# Antibody Fv variants against a DUF86 domain-containing protein

The target is a bacterial DUF86 domain-containing protein: MDRDRAYIFDITEAARLALSYVDDLTLKDFLLDTRCQDAVIRRIEVNGEAARRVSSQTRELHPEIPWAAMIGMRNLMIHDYDDVDMDIVWDTVHRDLPELLALLDPLAPESKG

Starting Fv, with each chain numbered sequentially: VH: QVQLVQSGAEVKKPGSSVKVSCKASGGTSTSYTLSWVRQAPGQGLEWMGWIKTYSGKTNYAQKFQGRVIITADESSNTAYMELNSLKSEDTAVYYCAKADLTFLPTPGGDNYVFDYIWGQGTMVTVSS VL: DIVLTQTPLSLPVSLGDQASISCRSSQSLLNSNGNNYLHWYLQKPGQSPKLLIYKASNRFSGVPDRFSGSGSGTDFTLKISRVEAEDLGVYFCSQNLKLYVLTFGAGTKLELK

Computed backbone of the complex, before any changes:
């Protein structure tokens, strides 16, 4: 339980960082910026790794959170990165991550530690 | 839902060219990989190549290298496949297909698969 | 280029029969991630191919449990435990070891005797 709250924090922070990296970019800008692409992919990998470490008990309590999608995106980035379209990465950041953050907000650990 | 709508059937003479269109609608992205696959009557499916629609980058099957040109018009969300120097062996249904990424529940390690969204097909008949 | 060889090319059956279709690849389809990038499709007349089995042995959503896939590396098998009328059509094996490059077998027509 306490470790799951730390993993949920890690999921949240990776998502916020990925969004920040594409702030003020268009899809056209993103497709031309390989450094930004790499930074975003790294955040998606961290996001999915943290999701993978959340206990099954916690995942079952929160079926609205897209656990499989986060874990699957990590696996795609690790195993098939060279072939994957960057528009999938872009869509993940622009459509899926804001929805994820809204779903995680009630679960967020307090910032005092 | 993404839907792929192709241009209508064509009858062509040997030595001519054909250009088949594929218009995507209902999706939120204009940047994706689109493949062209053909199927001669009573035969199997044969991959011809793909295009990344935003960049215009292509990859052609060796068999079609030099005869096939795949292009995309981003503004109309339409891709085209042109096959030159037609022969009777080129008589086939030509499909466009878009890879659609699906994530699957754990457990199972890698938990993603591409399932394809196919156009309705375009019959091209090459006859004297 | 990767070549997929299906046998048989025609498979006449009676309803209720067990059916077995073989696919052999000229190169190993086993990725370093442990997955075989070999898939099975069914194409009914006038329709596009539909995915049945992905990564050698996994049933896609909505596919009945009478379908099973097996094999690894270069040799793969699709089995139907009891053929039903809706199972008639042409079965293709396919590979995408490079995600967007598709190779298909010649197909196996499953038809009534």

All structures and effects on binding described here come from computation, not experiment.

## Light L99G

Light L99 rests against target D80 and D83, and its backbone hydrogen-bonds to the latter. With glycine here, the variant greatly underperforms the starting baseline in silico. It cannot be placed reliably on the target, possibly because glycine removes packing and loosens the loop.

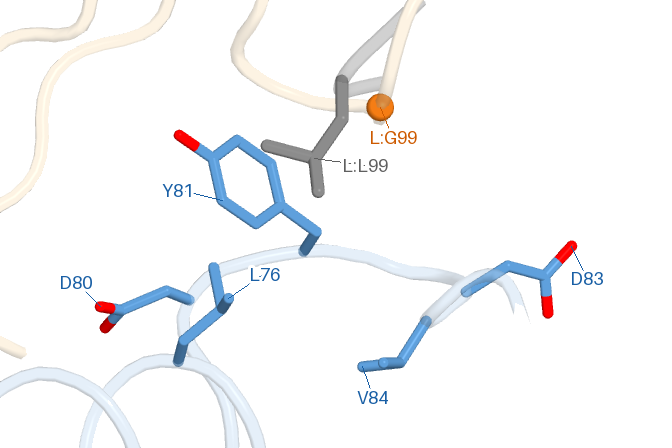
Light L99G near target D80 and D83, with the old side chain gray, the new one orange and target residues blue. In every panel, a dashed line is a polar contact in that particular model; the text goes by what most predictions agree on, which may be fewer bonds.

## Light Y100R

Arginine replaces light Y100, which contacts target D83 and hydrogen-bonds to target D85. In silico, the variant underperforms. Arginine forms a salt bridge with target D85, but its contact with target D83 goes, as does heavy T33's backbone bond to target D85. The charge pair apparently cannot compensate for the ring's fit.

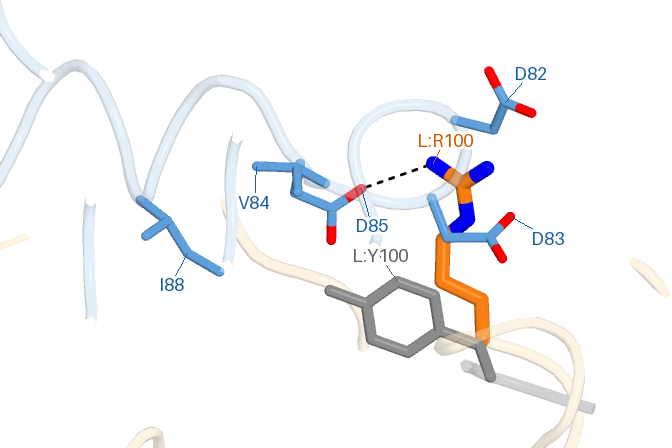
Light Y100R beside target D83, V84 and D85.

## Heavy F114R

Heavy F114, which only grazes target I88, becomes arginine. This variant underperforms by a wide margin in silico and yields no dependable pose. A charge may be poorly tolerated beside this hydrophobic residue.

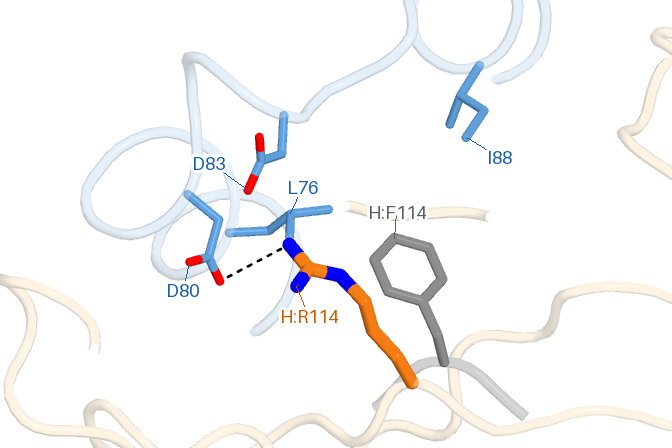
Heavy F114R with target L76 and I88.

## Heavy P105F

Phenylalanine replaces heavy P105, which has marginal contact with target A68. The result greatly underperforms in silico, and its placement is uncertain. Contacts do not explain this; proline may help shape CDR-H3.

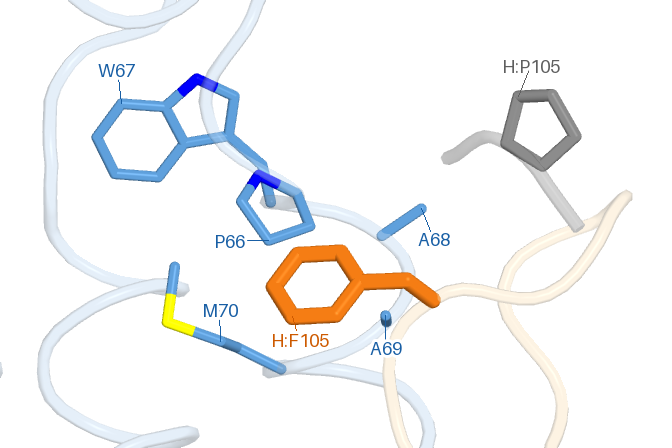
Heavy P105F overlaid on the baseline pose, near target W67, A68 and A69.

## Heavy T106N and D110N

Heavy T106 has no stable target contact, and heavy D110 only brushes target N75 and H79. With both changed to asparagine, the variant roughly matches the baseline in silico and is not kept. Neither asparagine engages the target steadily, suggesting that these positions contribute little in this pose.

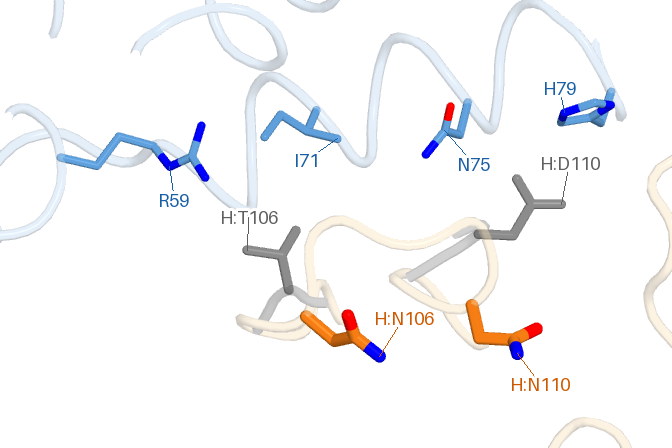
Heavy D110N and T106N, with target R59, N75 and H79.

## Heavy N111D

Heavy N111 hydrogen-bonds to target N75 and the backbone of target A68. The aspartate variant outperforms in silico and becomes the baseline.

Of those bonds, only the one to target N75 remains. Elsewhere, heavy W50 and K52 meet target D83 and heavy K57 forms a salt bridge with it, while heavy Y112 and light Y37 lose their bonds to target D80. A carboxylate is a good acceptor for an amide, though the gain may also reflect this wider rearrangement.

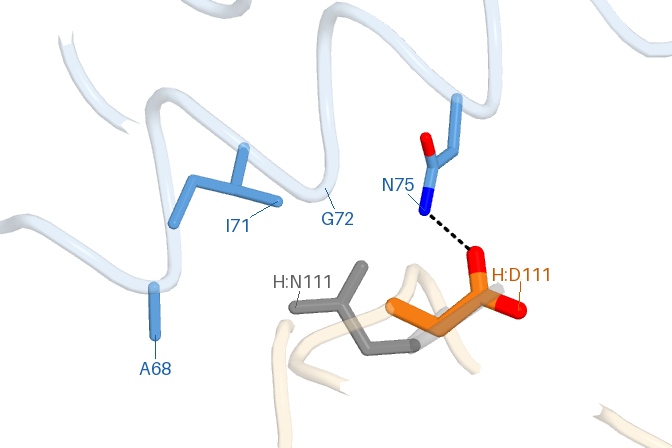
Heavy N111D among target A68, G72 and N75.

## Heavy K57E

This replacement reverses the charge of heavy K57, the salt-bridge partner of target D83. The variant underperforms in silico. Glutamate finds no lasting contact, and heavy W50 also leaves target D83, plausibly because the two acids repel.

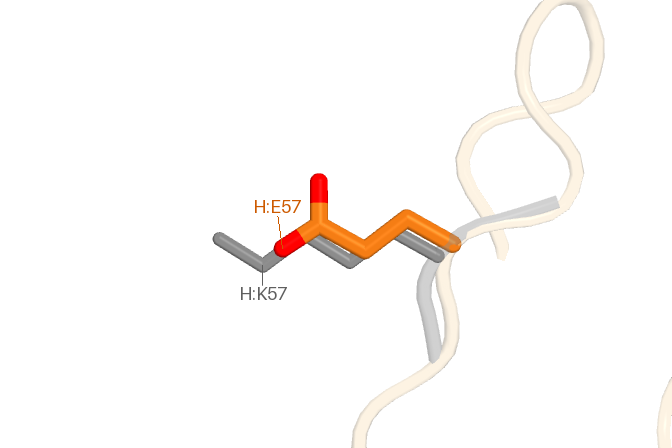
Heavy K57E, with the baseline overlaid on the variant's pose.

## Light N33D

Light N33, in faint contact with target N75, becomes aspartate. In silico this outperforms the baseline, and the replacement is carried forward.

The aspartate lies against target I78. Heavy D110 gains a bond to the backbone of target A68, and heavy Y112 and F114 reach target G72 and L76, respectively. Better seating along this helical stretch may outweigh the accompanying loss of heavy K57's salt bridge.

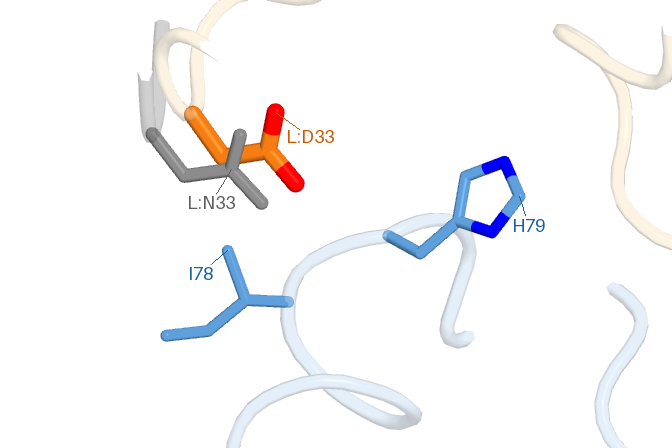
Light N33D near target I78 and H79, with the baseline overlaid on the variant's pose.

## Heavy S31V and D110E

Heavy S31 skims target L31, D85 and D87. Heavy D110 now forms a salt bridge with target R59, contacts target A68 and I71, and hydrogen-bonds to target A68 and N75. Changing them to valine and glutamate gives a variant that outperforms in silico, so both enter the baseline.

Valine packs against target L31 and D87. Glutamate keeps the salt bridge and packing without the hydrogen bonds. Added nonpolar surface or the acid's longer reach could help, but their effects cannot be separated.

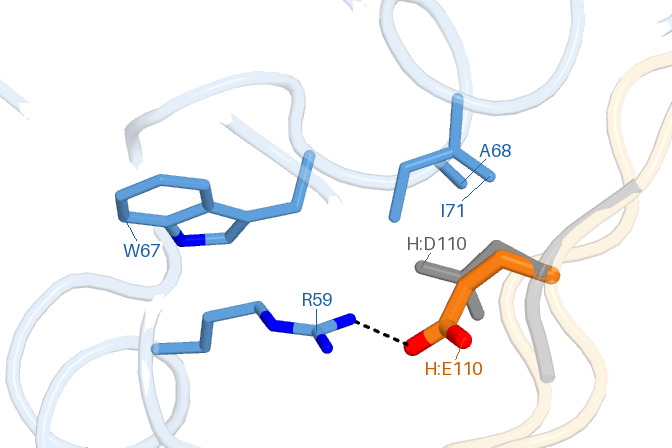
Heavy D110E with target R59, A68 and I71.

## Heavy F103Q and light N31L

Glutamine replaces heavy F103, which covers target A69, G72 and M73, and leucine replaces light N31, which hydrogen-bonds to the backbone of target H79. Together they underperform severely in silico. Glutamine makes no stable contact, while leucine touches target H79 without the bond. Losing either the aromatic cover or the polar bond could be responsible.

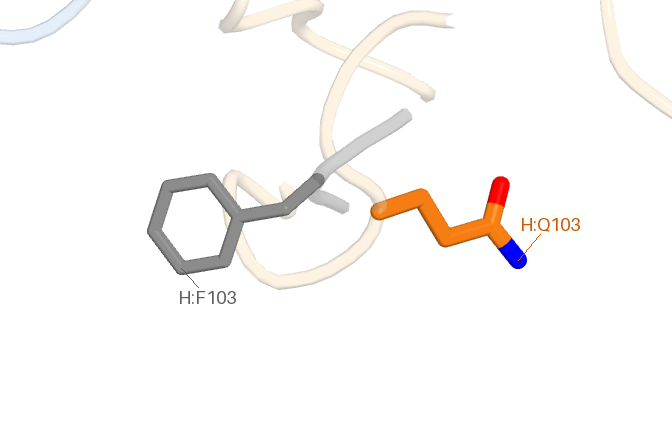
Heavy F103Q, with the baseline overlaid on the variant's pose.

## Light D33N

Light D33, lying against target I78, returns to asparagine. The reversion greatly underperforms in silico. Asparagine leaves target I78 and scarcely reaches target N75, although heavy K57 regains its salt bridge. Since the two side chains are similar in size, charge probably influences how the Fv sits, but no direct charge partner explains it.

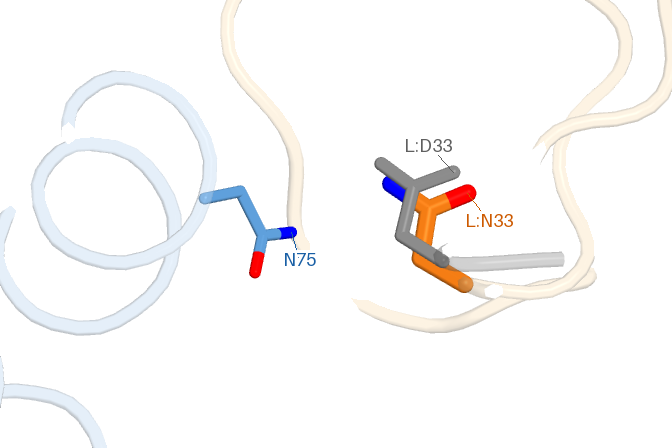
Light D33N near target N75, with the baseline overlaid on the variant's pose.

## Heavy S29D

Heavy S29 hydrogen-bonds to target D87. An aspartate here performs on a par with the baseline in silico and is not adopted. It trades the bond for proximity to the like charges of target D87 and D91. The contacts do not explain why this is tolerated.

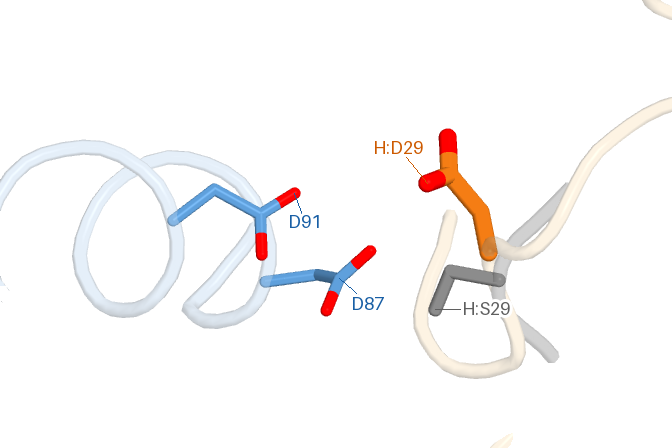
Heavy S29D beside target D87 and D91.

## Heavy E110D and light Y37P

Heavy E110 pairs with target R59 and touches target A68 and I71; light Y37 leans on target H79. With aspartate and proline in their places, the variant underperforms heavily in silico. Aspartate keeps the packing but lacks the salt bridge. Proline loses target H79, and so do the hydrogen bonds from heavy Y112 and light N96. Either replacement may contribute.

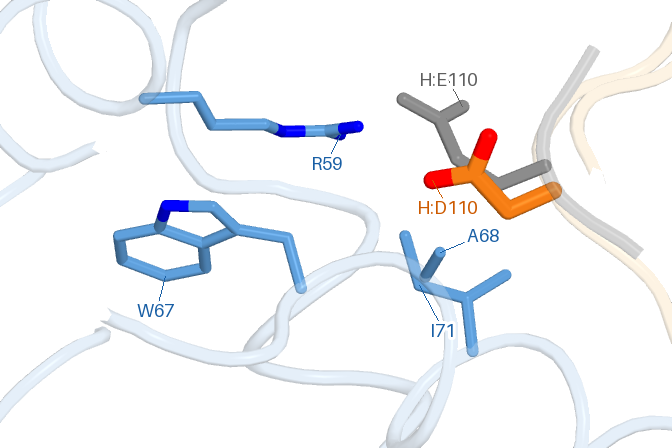
Heavy E110D with target R59, A68 and I71.

## Light Y37S

Here light Y37 alone changes, exchanging its ring against target H79 for serine. In silico, the variant greatly underperforms. Serine has no steady contact, light D33 leaves target I78, and heavy E110 loses its salt bridge. The ring therefore seems to support the positioning of both chains.

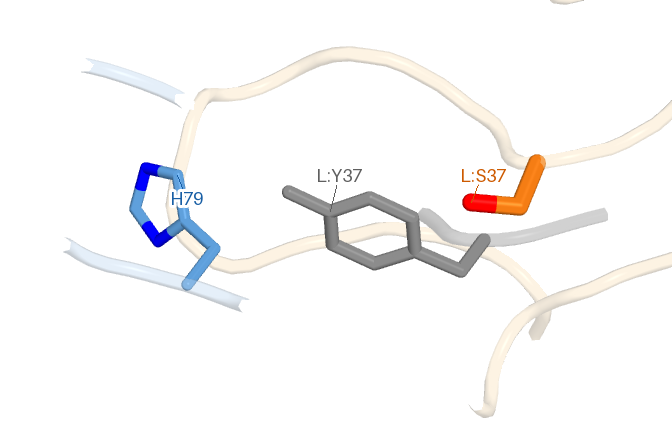
Light Y37S with target H79.

## Heavy E110I

Isoleucine replaces heavy E110, the partner of target R59, A68 and I71. This variant underperforms sharply in silico. Isoleucine still touches target A68 and gains a backbone bond to target N75, but loses target R59 and I71. The charge pair likely matters in this pose, although neutral asparagine is tolerated in the starting design, where the position is hardly engaged.

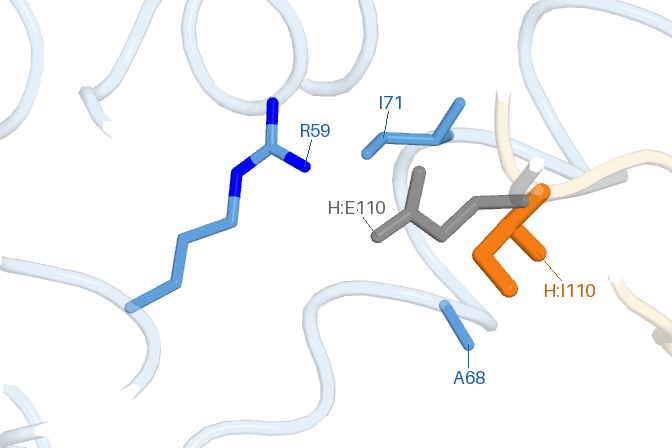
Heavy E110I near target R59, A68 and I71.

## Heavy S31V, D110E and N111D with light N33D

The best design carries these four replacements and greatly outperforms the starting Fv in silico.

Its sequence: VH: QVQLVQSGAEVKKPGSSVKVSCKASGGTSTVYTLSWVRQAPGQGLEWMGWIKTYSGKTNYAQKFQGRVIITADESSNTAYMELNSLKSEDTAVYYCAKADLTFLPTPGGEDYVFDYIWGQGTMVTVSS VL: DIVLTQTPLSLPVSLGDQASISCRSSQSLLNSDGNNYLHWYLQKPGQSPKLLIYKASNRFSGVPDRFSGSGSGTDFTLKISRVEAEDLGVYFCSQNLKLYVLTFGAGTKLELK

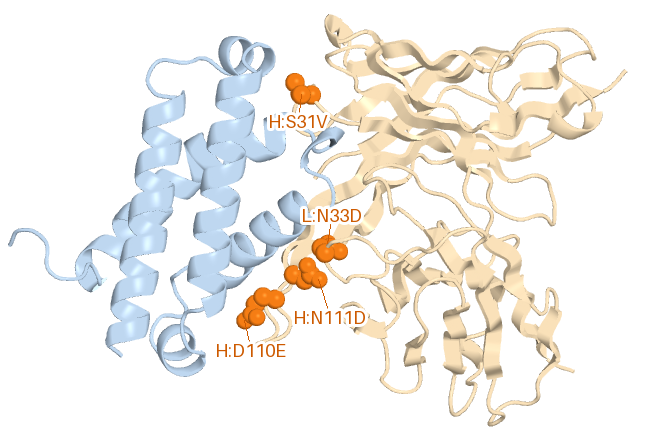
The whole final complex, with the target pale blue, the binder pale orange and side chains that differ from the start as orange spheres.

## What the predictions favor

Along the target's helical face, the predictions favor acids at heavy 110 and 111, facing target R59 and N75, and aspartate at light 33, beside target I78. Large side chains supply the packing: heavy F103 on target A69, G72 and M73, heavy L101 and Y112 on target L76, and light Y37 on target H79. Light N31, N96 and L97 add hydrogen bonds to that histidine.

Around the acidic stretch from target D80 to D85, the modelled preference is for shape and hydrogen bonding, supplied by light L99 and Y100 and heavy T33, alongside heavy K52's salt bridge. Heavy V31 and Y54 offer nonpolar surface to target L31.

The predictions argue against shrinking light L99 or Y37, placing arginine at light 100 or heavy 114, exchanging heavy P105 for a bulky ring, making heavy 57 acidic, or removing the charge from light D33 or heavy E110. An extra salt bridge is not expected to strengthen binding when it comes at the cost of the surrounding fit.